# An antibody Fv against a DUF5619 domain-containing protein from Archaeoglobales

Target sequence: MEVEVKIKDYEIDFEKATSLANSIASNFGEAMLLSWCDYKRGVRNPDVECCGENSWEIYAKNRGGNLKIKINEDYAFMFRIQ

Starting Fv, numbered sequentially along each chain, with its residues marked VH or VL below: VH: QVQLQQSGAELVKPGASVKLSCKASGYTFTLYEMYWVKQRPGQGLEWIGEIFIFNGITNFNEKFKSKATLTVDKSSSTAYMQLSSLTSEDSAVYYCTRGVWGAYWGQGTLVTVSA VL: DIQMTQSPASLSVSVGETVTITCRASENIDYFIAWYQQKQGKSPQLLVYAANRLADGVPSRFSGSGSGTQYSLKINSLQSEDFGSYYCQHISRNSITFGGGTKLEIK

The predicted pose of the binder on its target:
Amino acid sequence: MEVEVKIKDYEIDFEKATSLANSIASNFGEAMLLSWCDYKRGVRNPDVECCGENSWEIYAKNRGGNLKIKINEDYAFMFRIQ
Amino acid sequence: QVQLQQSGAELVKPGASVKLSCKASGYTFTLYEMYWVKQRPGQGLEWIGEIFIFNGITNFNEKFKSKATLTVDKSSSTAYMQLSSLTSEDSAVYYCTRGVWGAYWGQGTLVTVSA
Amino acid sequence: DIQMTQSPASLSVSVGETVTITCRASENIDYFIAWYQQKQGKSPQLLVYAANRLADGVPSRFSGSGSGTQYSLKINSLQSEDFGSYYCQHISRNSITFGGGTKLEIK
């Protein structure tokens, strides 16, 4: 399952994007934040050197990730909903 | 600079409980999971469990479900592990580590259960 | 649960030699393995993640390889600072499993 959020005329930062993503995810069940990517700053969790653009997604899927939330082109979050 | 500072060594009696702490600094505490590892003297590493800090969800090695309790205090960026009903088998060094592929480890806390 | 069988349990080798340590998983783990070094009295330090990716600051004499159920850590031109214990680690949906460890002693 994937949810895409587009926010116009407001520059959301990573802290607010994280809060928004968790709020959206909680509507689907008990949400575990497994991994994320901040494309604006080039920071991610897992924090691995140069794994390519999708290693954080592969990690989440191997841990049972089933919900992706994208916010603009700037942030993405992988959750496991249970 | 990411740092995980663990509490000092513990000397405890069999049957008692102990609460170990792991204070995080240098990063946003709630955005990462924390997991705990046991190492008995001269032995290998053994995973105890993990906590997904944002919402407090825990997941345990089945061996430790009745032994360990994981909690956090978000305001102090501190993770806790309580070990209950201690026996000599619980004498070990206990590590906290941040996130997958544990690149950041605490210094370890020695727990000694003396009969 | 996936079992990780690490071998050998110990090795005695000389500086300058090449060492290979192996881990066998009870089922296909699809490159989801890490390797750690632990010096006596210290916490473990990540060497390799995702089977073959070096962690930051790890010398290039370390390398990881393998696929499916069998993975290896190789140390080329062993240095005196490389002695200690080595552990593989697998991470799955609900569990984290370490191999039994390999003690590397300098002859």
């Amino acid at each position: 399952m994937e949810v895409e959020v587009k926010i116009k005329d407001y520059e959301i930062d990573f802290e607010k994007a994280t809060s928004l993503a968790n709020s959206i995810a909680s509507n689907f069940g008990e949400a575990m934040l497994l991994s994320w990517c901040d494309y604006k700053r080039g920071v991610r969790n897992p924090d691995v050197e140069c794994c390519g653009e999708n290693s954080w997604e592969i990690y989440a899927k191997n841990r049972g990730g089933n919900l992706k939330i994208k916010i603009n082109e700037d942030y993405a979050f992988m959750f496991r909903i249970q | 600079q990411v740092q995980l500072q663990q509490s000092g060594a513990e000397l405890v009696k069999p049957g008692a409980s102990v609460k170990l702490s792991c204070k995080a600094s240098g990063y946003t505490f709630t955005l990462y999971e924390m997991y705990w590892v046991k190492q008995r003297p001269g032995q290998g590493l053994e995973w105890i469990g993990e906590i997904f800090i944002f919402n407090g969800i825990t997941n345990f090695n089945e061996k430790f479900k009745s032994k360990a309790t994981l909690t956090v205090d978000k305001s102090s960026s501190t993770a806790y592990m309580q070990l209950s009903s201690l026996t000599s088998e619980d004498s070990a060094v206990y590590y906290c580590t941040r996130g997958v592929w544990g690149a950041y480890w605490g210094q370890g806390t020695l727990v000694t259960v003396s009969a | 649960d996936i079992q990780m069988t690490q071998s050998p349990a110990s090795l005695s080798v000389s500086v300058g030699e090449t060492v290979t340590i192996t881990c066998r998983a009870s089922e296909n783990i699809d490159y989801f393995i890490a390797w750690y070094q632990q010096k006596q009295g210290k916490s473990p330090q990540l060497l390799v993640y995702a089977a073959n990716r070096l962690a930051d600051g790890v010398p290039s004499r370390f390398s990881g390889s393998g696929s499916g159920t069998q993975y290896s850590l190789k140390i080329n031109s062993l240095q005196s600072e490389d002695f200690g214990s080595y552990y593989c680690q697998h991470i799955s949906r609900n569990s984290i499993t370490f191999g039994g460890g390999t003690k590397l002693e300098i002859k």

Nothing was assayed, so all structures and effects on binding described here are a model's predictions.

## The heavy-chain loops and the target's strands

The first variant, VH L31I + VH F52Y + VH W101F + VL L54M, was predicted to bind worse than the starting design. VH I31 still lay against the target's F14, T18 and W36, but lost the backbone hydrogen bonds the leucine had made to W36 and N45. VH Y52 stayed on M32, traded L34 for L33 and hydrogen-bonded to N22. VH F101 settled on V48, and VL M54 had no lasting contact. The Fv shifted as a whole, and the lost backbone bonds may have outweighed the gains. The start remained the running best.

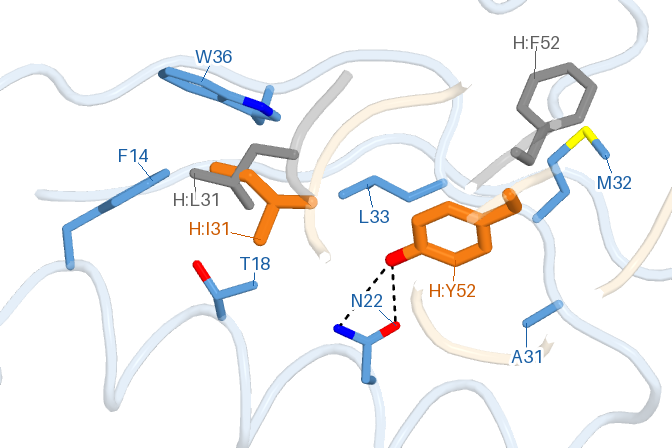
VH L31I and VH F52Y near the target's F14, T18, N22, M32 and W36, with old side chains gray, new ones orange and target residues blue. Here and below, any dashes link polar atoms that lie close in one sampled model; the discussion ignores those that don't recur across predictions.

VH E33L + VH I57V outperformed the start in silico and became the running best. VH E33 had formed a hydrogen bond to the target's Y59 and a salt bridge with R63, whereas the leucine rested on M32. Neighbors took up the polar work: VH Y35 bonded to Y59, and VH E50, already paired with R63, also reached R80. The shorter VH V57 kept E30 but let go of M32. A hydrophobic side chain beside that methionine plausibly cost less than desolvating a second carboxylate, though the replacements were not tested apart.

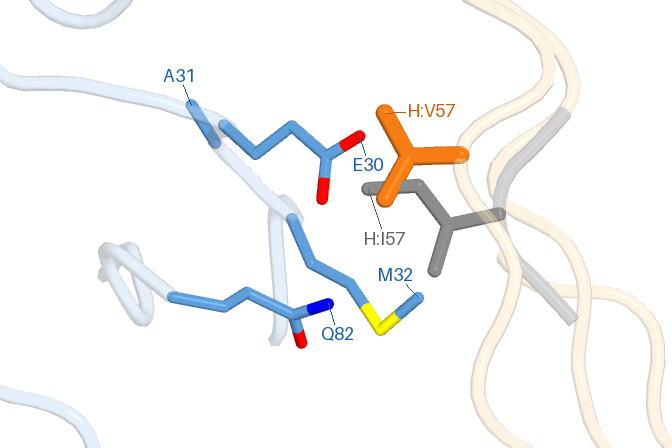
VH I57V beside the target's E30, A31, M32 and Q82.

## Both chains around W36, V48 and N62

Next came VH N59T + VL F32Y + VL Y49H + VL R53T, which was computed to be unfavorable and was dropped. VH T59 hydrogen-bonded to the target's R80, which the asparagine had only grazed, and VL Y32 added I58 to its contact with N62. VL H49 kept V48, gave up S55 and bonded to the E49 backbone, while VL 53 stayed peripheral. VL L46 came off V48, but the contacts offered no clear explanation for the decline.

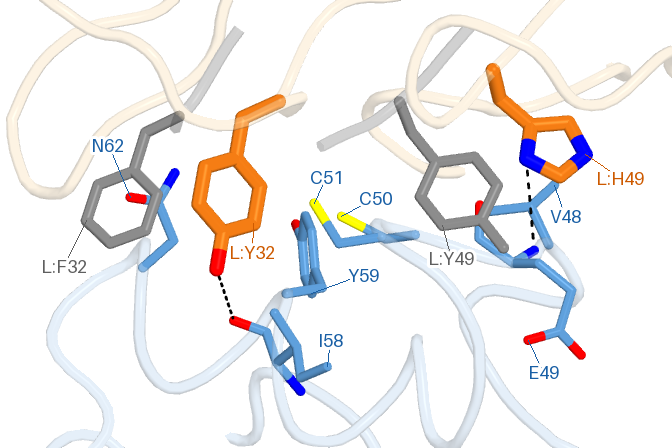
VL Y49H and VL F32Y with the target's V48, E49, I58 and N62.

The pair VH Y32I + VL F32N was predicted to bind far worse than the running best. The VH tyrosine had lain against the target's W36 and N45; isoleucine kept N45 but moved from W36 to L34. VL N32 gained a hydrogen bond to N62. The pose shifted, however, and VH L31 lost its backbone bond to W36, VH L33 left M32, and VH Y35 released Y59. The ring at VH 32 may have helped hold CDR-H1 in register, and both replacements were discarded.

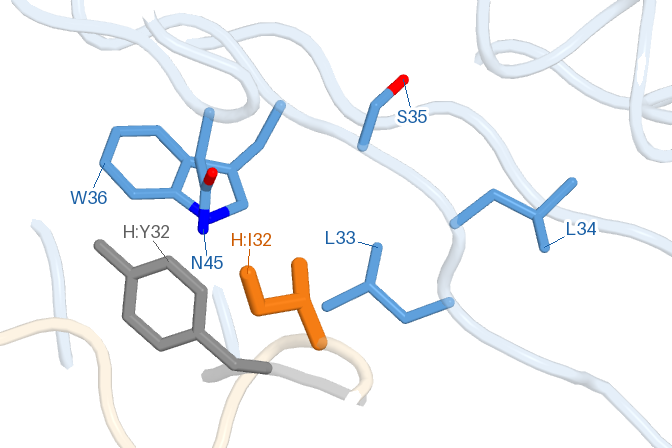
VH Y32I next to the target's L34, W36 and N45.

VH N55D + VL Y49N also underperformed badly in silico and was not kept. The model could not place this Fv reliably, so only the old contacts were informative. VH N55 had hydrogen-bonded to the backbone of the target's A31, and aspartate, lacking the amide NH₂, could not donate such a bond. VL Y49 had covered V48 and S55, a surface that a small polar side chain would probably leave exposed. Either change could have been responsible.

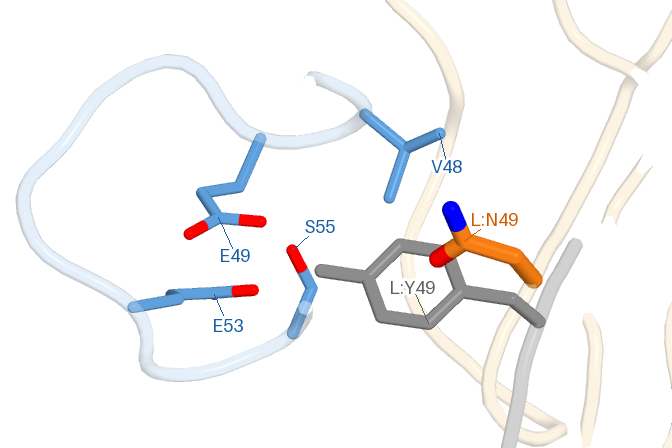
VL Y49N near the target's V48, E49 and S55, with the variant laid onto the earlier design's pose.

## The surface around N22 and M32

With VH F54L + VH V100A, the Fv was predicted to bind better, and both replacements entered the running best. VH L54 sat on the target's N22, as the phenylalanine had. In CDR-H3, VH A100 lay against Y59, which valine had only brushed. VH N55 gained a hydrogen bond to N22, and VH V57 spread onto A31 and M32. A few contacts elsewhere lapsed, but the smaller side chains seemed to let both loops sit closer.

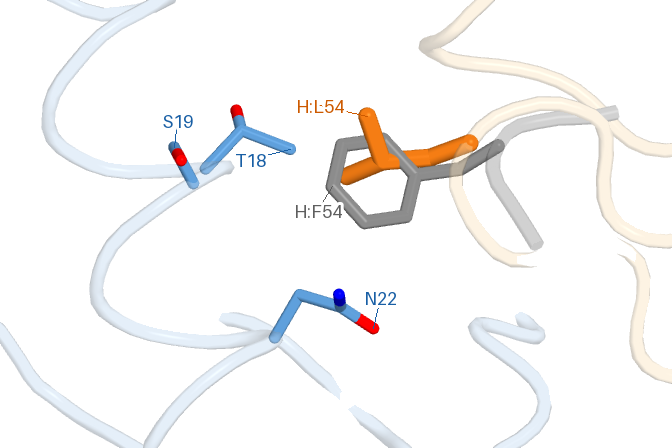
VH F54L beside the target's T18, S19 and N22.

VH F52V + VH V57I was predicted to be severely damaging, leaving the running best unchanged. VH F52 had covered the target's M32 and L33, and VH V57 had fitted along E30, A31 and M32. No trustworthy complex emerged to show what replaced those contacts. Isoleucine at VH 57 had been compatible with the starting pose, which cast some suspicion on the β-branched valine at VH 52 without isolating it.

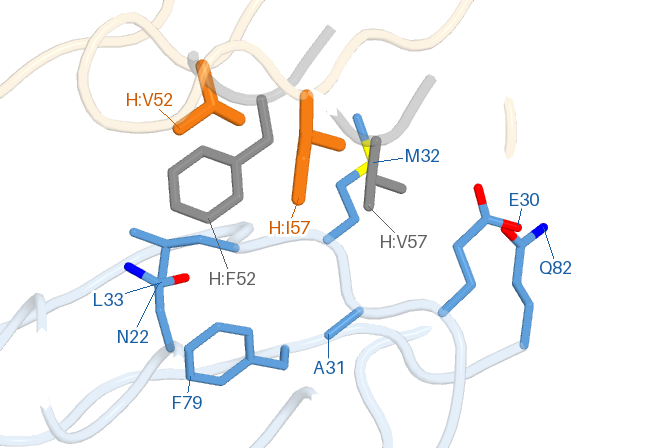
VH V57I and VH F52V with the target's N22, E30, A31, M32 and L33.

The variant VH Y32P + VH L33F + VH F52W + VL S92D was computed to be strongly unfavorable and was rejected. Its placement was again too uncertain to read. Proline removed the ring that had met the target's W36 and N45 and would have constrained the CDR-H1 backbone. Enlarging both VH 33 and VH 52 may have crowded M32, which they shared. VL S92 had bonded to R63 through its backbone, so the effect of aspartate there was unclear.

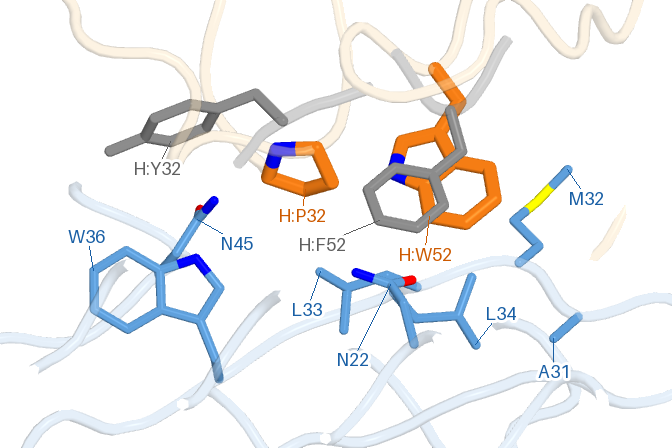
VH F52W and VH Y32P near the target's M32, L33, W36 and N45.

## The rim at N62, R63 and R80, and the loops beside it

VL R53T + VL R93D was predicted to be tolerated, with no real gain, so the running best stood. VL R53 had lain on the target's E49 and bonded to its backbone, while threonine made no persistent contact. VL D93 lost the arginine's contacts with G64 and R80 but stayed on R63 and preserved the main-chain hydrogen bond with N62. That even a charge reversal passed suggested that VL 93 worked mainly through its backbone.

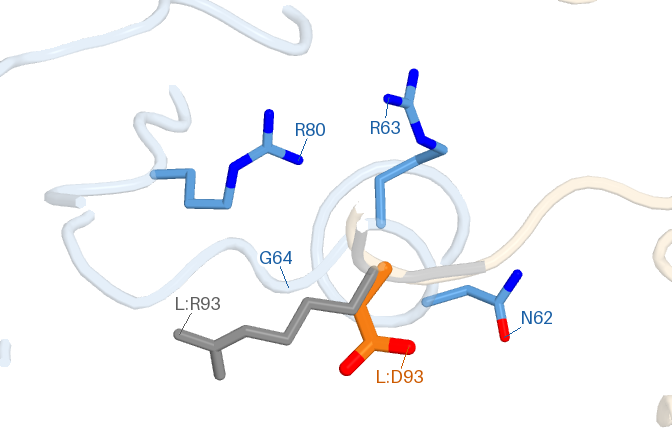
VL R93D beside the target's N62, R63, G64 and R80.

Combining VH F52V + VH G99D + VL N52S + VL S92G gave a variant predicted to bind much worse, and it was set aside. VH V52 held the target's M32 but not L33, and VH D99 only skimmed N45. VL 52 stayed out of contact, and VL G92 retained the backbone bond to R63. The larger losses were indirect: VH L33 left M32, VH Y35 released R63, and VH E50 lost its salt bridge with R80. The valine or the new charge in CDR-H3 could have disturbed this central cluster.

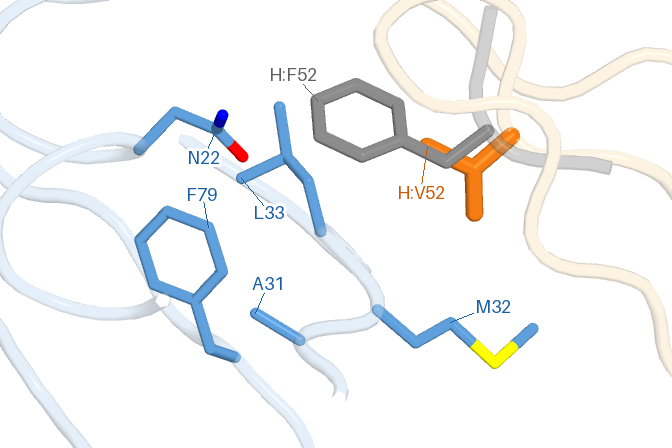
VH F52V with the target's N22, A31, M32 and L33.

VL F32A + VL R53N + VL S92Y + VL N94D was predicted to be advantageous and became the running best. VL A32 gave up the target's I58 but kept N62, which the new VL Y92 also leaned on, so an aromatic ring had in effect moved from CDR-L1 to CDR-L3. The backbone bond to R63 passed from VL 92 to VL I91, and the backbone of VL D30 bonded to N62. VL N53 met C50 in place of E49. VL D94 lay against R80, where the asparagine had lost contact; the charges were complementary, although no salt bridge appeared. The gain could not be assigned to any one replacement.

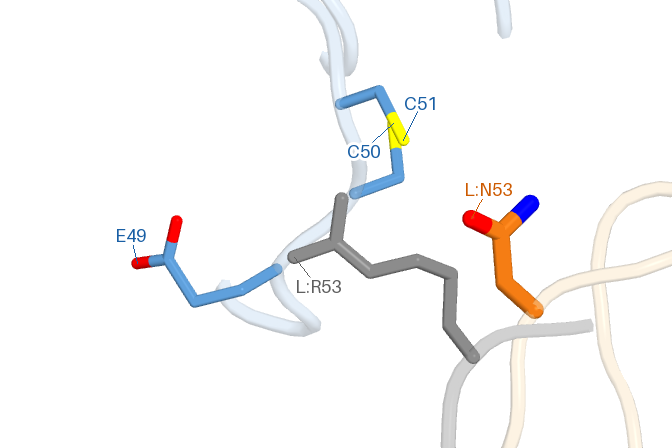
VL R53N next to the target's E49, C50 and C51.

## Between L33 and Y59

The variant VH F52G + VH I53P + VH A100G + VL I91L outperformed the running best in silico and replaced it. Locally, it mostly gave up contacts. VH G52 only grazed the target's M32, where the ring had covered M32 and L33, and VH 53 remained off the target. VH G100 stopped leaning on P46 and Y59 but kept its backbone bond to Y59. VL L91 lost the isoleucine's hold on Y59 and R63. In return, VH L54 extended onto T18 and L33, and the VH L31 backbone bonded to N45. Glycine and proline may together have reshaped CDR-H2 so that VH L54 could take over at L33.

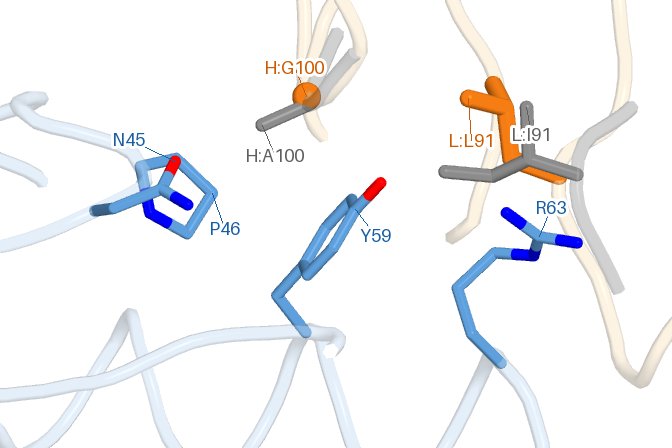
VH A100G and VL I91L with the target's N45, P46, Y59 and R63.

VH G52R + VL L91F was computed to be highly unfavorable and was not carried forward. The outgoing residues had made only glancing contacts, VH G52 with the target's M32 and VL L91 with N62 and R63, yet the variant had no dependable pose. The remodelled interface may have lacked room for the larger side chains, or for a positive charge beside a hydrophobic strand.

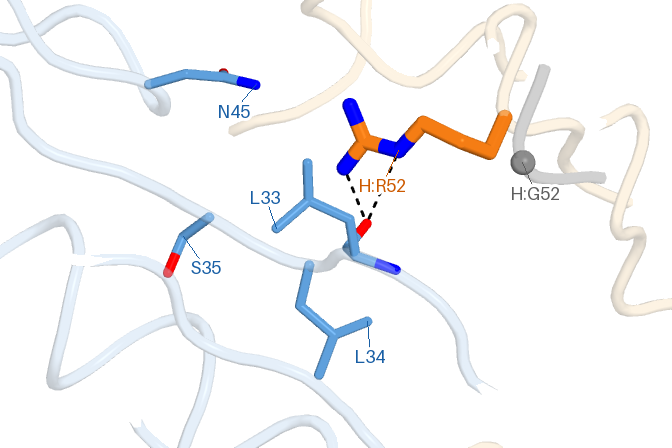
VH G52R near the target's L33, L34, S35 and N45.

For VH G100P + VL N52D + VL L91E + VL R93G, predicted binding was about the same, and the running best was retained. VH P100 exchanged the backbone bond to the target's Y59 for packing against P46 and Y59, while VL E91 supplied a new hydrogen bond to Y59. VL D52 remained clear of the target, and VL G93 kept the main-chain bonds to N62 and R63. Meanwhile VH Y32 came off W36, and VH W101 off P46 and V48, so gains and losses may have cancelled.

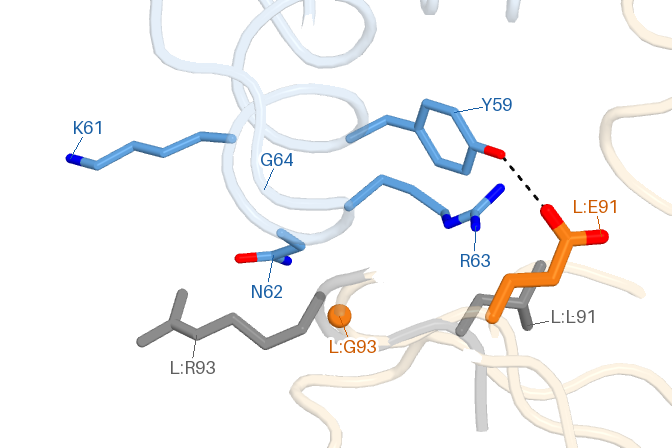
VL R93G and VL L91E beside the target's Y59, N62, R63 and G64.

VH G52S + VL R93G was likewise computed to be neutral and did not displace the running best. VH S52 brushed the target's M32 and L33, adding little to what glycine had offered. VL G93 again preserved the arginine's backbone bonds to N62 and R63, supporting the view that the side chain there was dispensable.

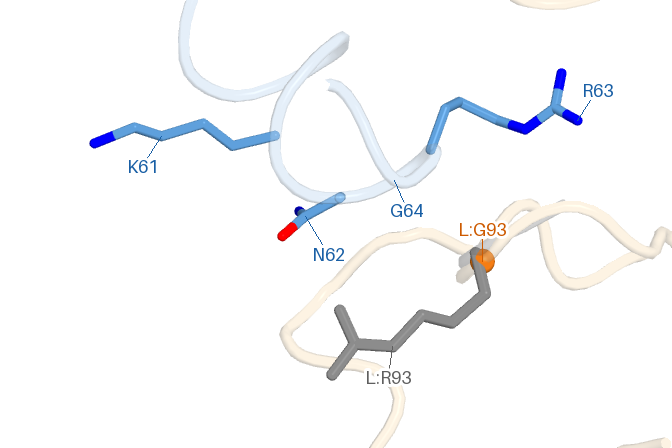
VL R93G with the target's K61, N62, R63 and G64.

## The whole interface

The best design overall carried VH E33L + F52G + I53P + F54L + I57V + V100G and VL F32A + R53N + I91L + S92Y + N94D. It was predicted to bind far better than the start, with a confidently modelled interface.

Final sequence: VH: QVQLQQSGAELVKPGASVKLSCKASGYTFTLYLMYWVKQRPGQGLEWIGEIGPLNGVTNFNEKFKSKATLTVDKSSSTAYMQLSSLTSEDSAVYYCTRGGWGAYWGQGTLVTVSA VL: DIQMTQSPASLSVSVGETVTITCRASENIDYAIAWYQQKQGKSPQLLVYAANNLADGVPSRFSGSGSGTQYSLKINSLQSEDFGSYYCQHLYRDSITFGGGTKLEIK

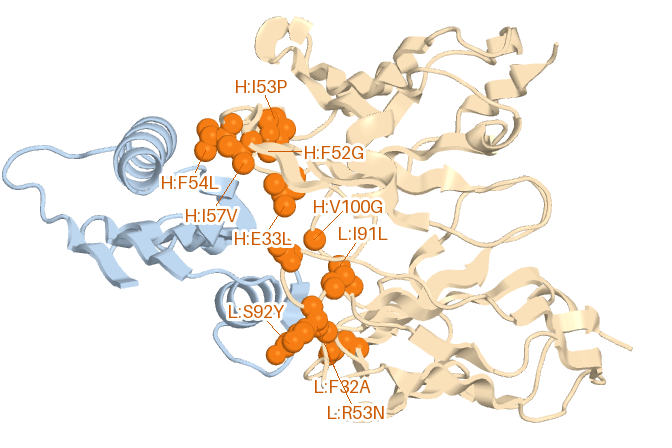
The final complex, with the target pale blue, the binder pale orange and side chains that differ from the start as orange spheres.

Because the replacements came in groups, these preferences are inferences. The predictions favored hydrophobic cover at the center: leucine at VH 31 against the target's F14, T18 and W36, tyrosine at VH 32 against W36 and N45, and medium-sized aliphatic residues at VH 33, 54 and 57 around M32 and L33. The aromatic VH W101 and VL Y49 covered the patch around V48. The main polar anchors were the acid VH E50 for the target's R63 and R80, the hydroxyl of VH Y35 for Y59 and R63, and the amide of VH N55 for N22 and the A31 backbone.

The target's N62 and R63 were also held by light-chain backbone bonds, with tyrosine at VL 92 and alanine at VL 32 in the favored arrangement and wide freedom at VL 93. Compact residues suited VH 100, and glycine or serine suited VH 52 alongside VH P53. The predictions argued against variants with valine, tryptophan or arginine at VH 52, those that removed tyrosine from VH 32 or VL 49, and those that gained a local hydrogen bond while disturbing the backbone bonds of VH L31.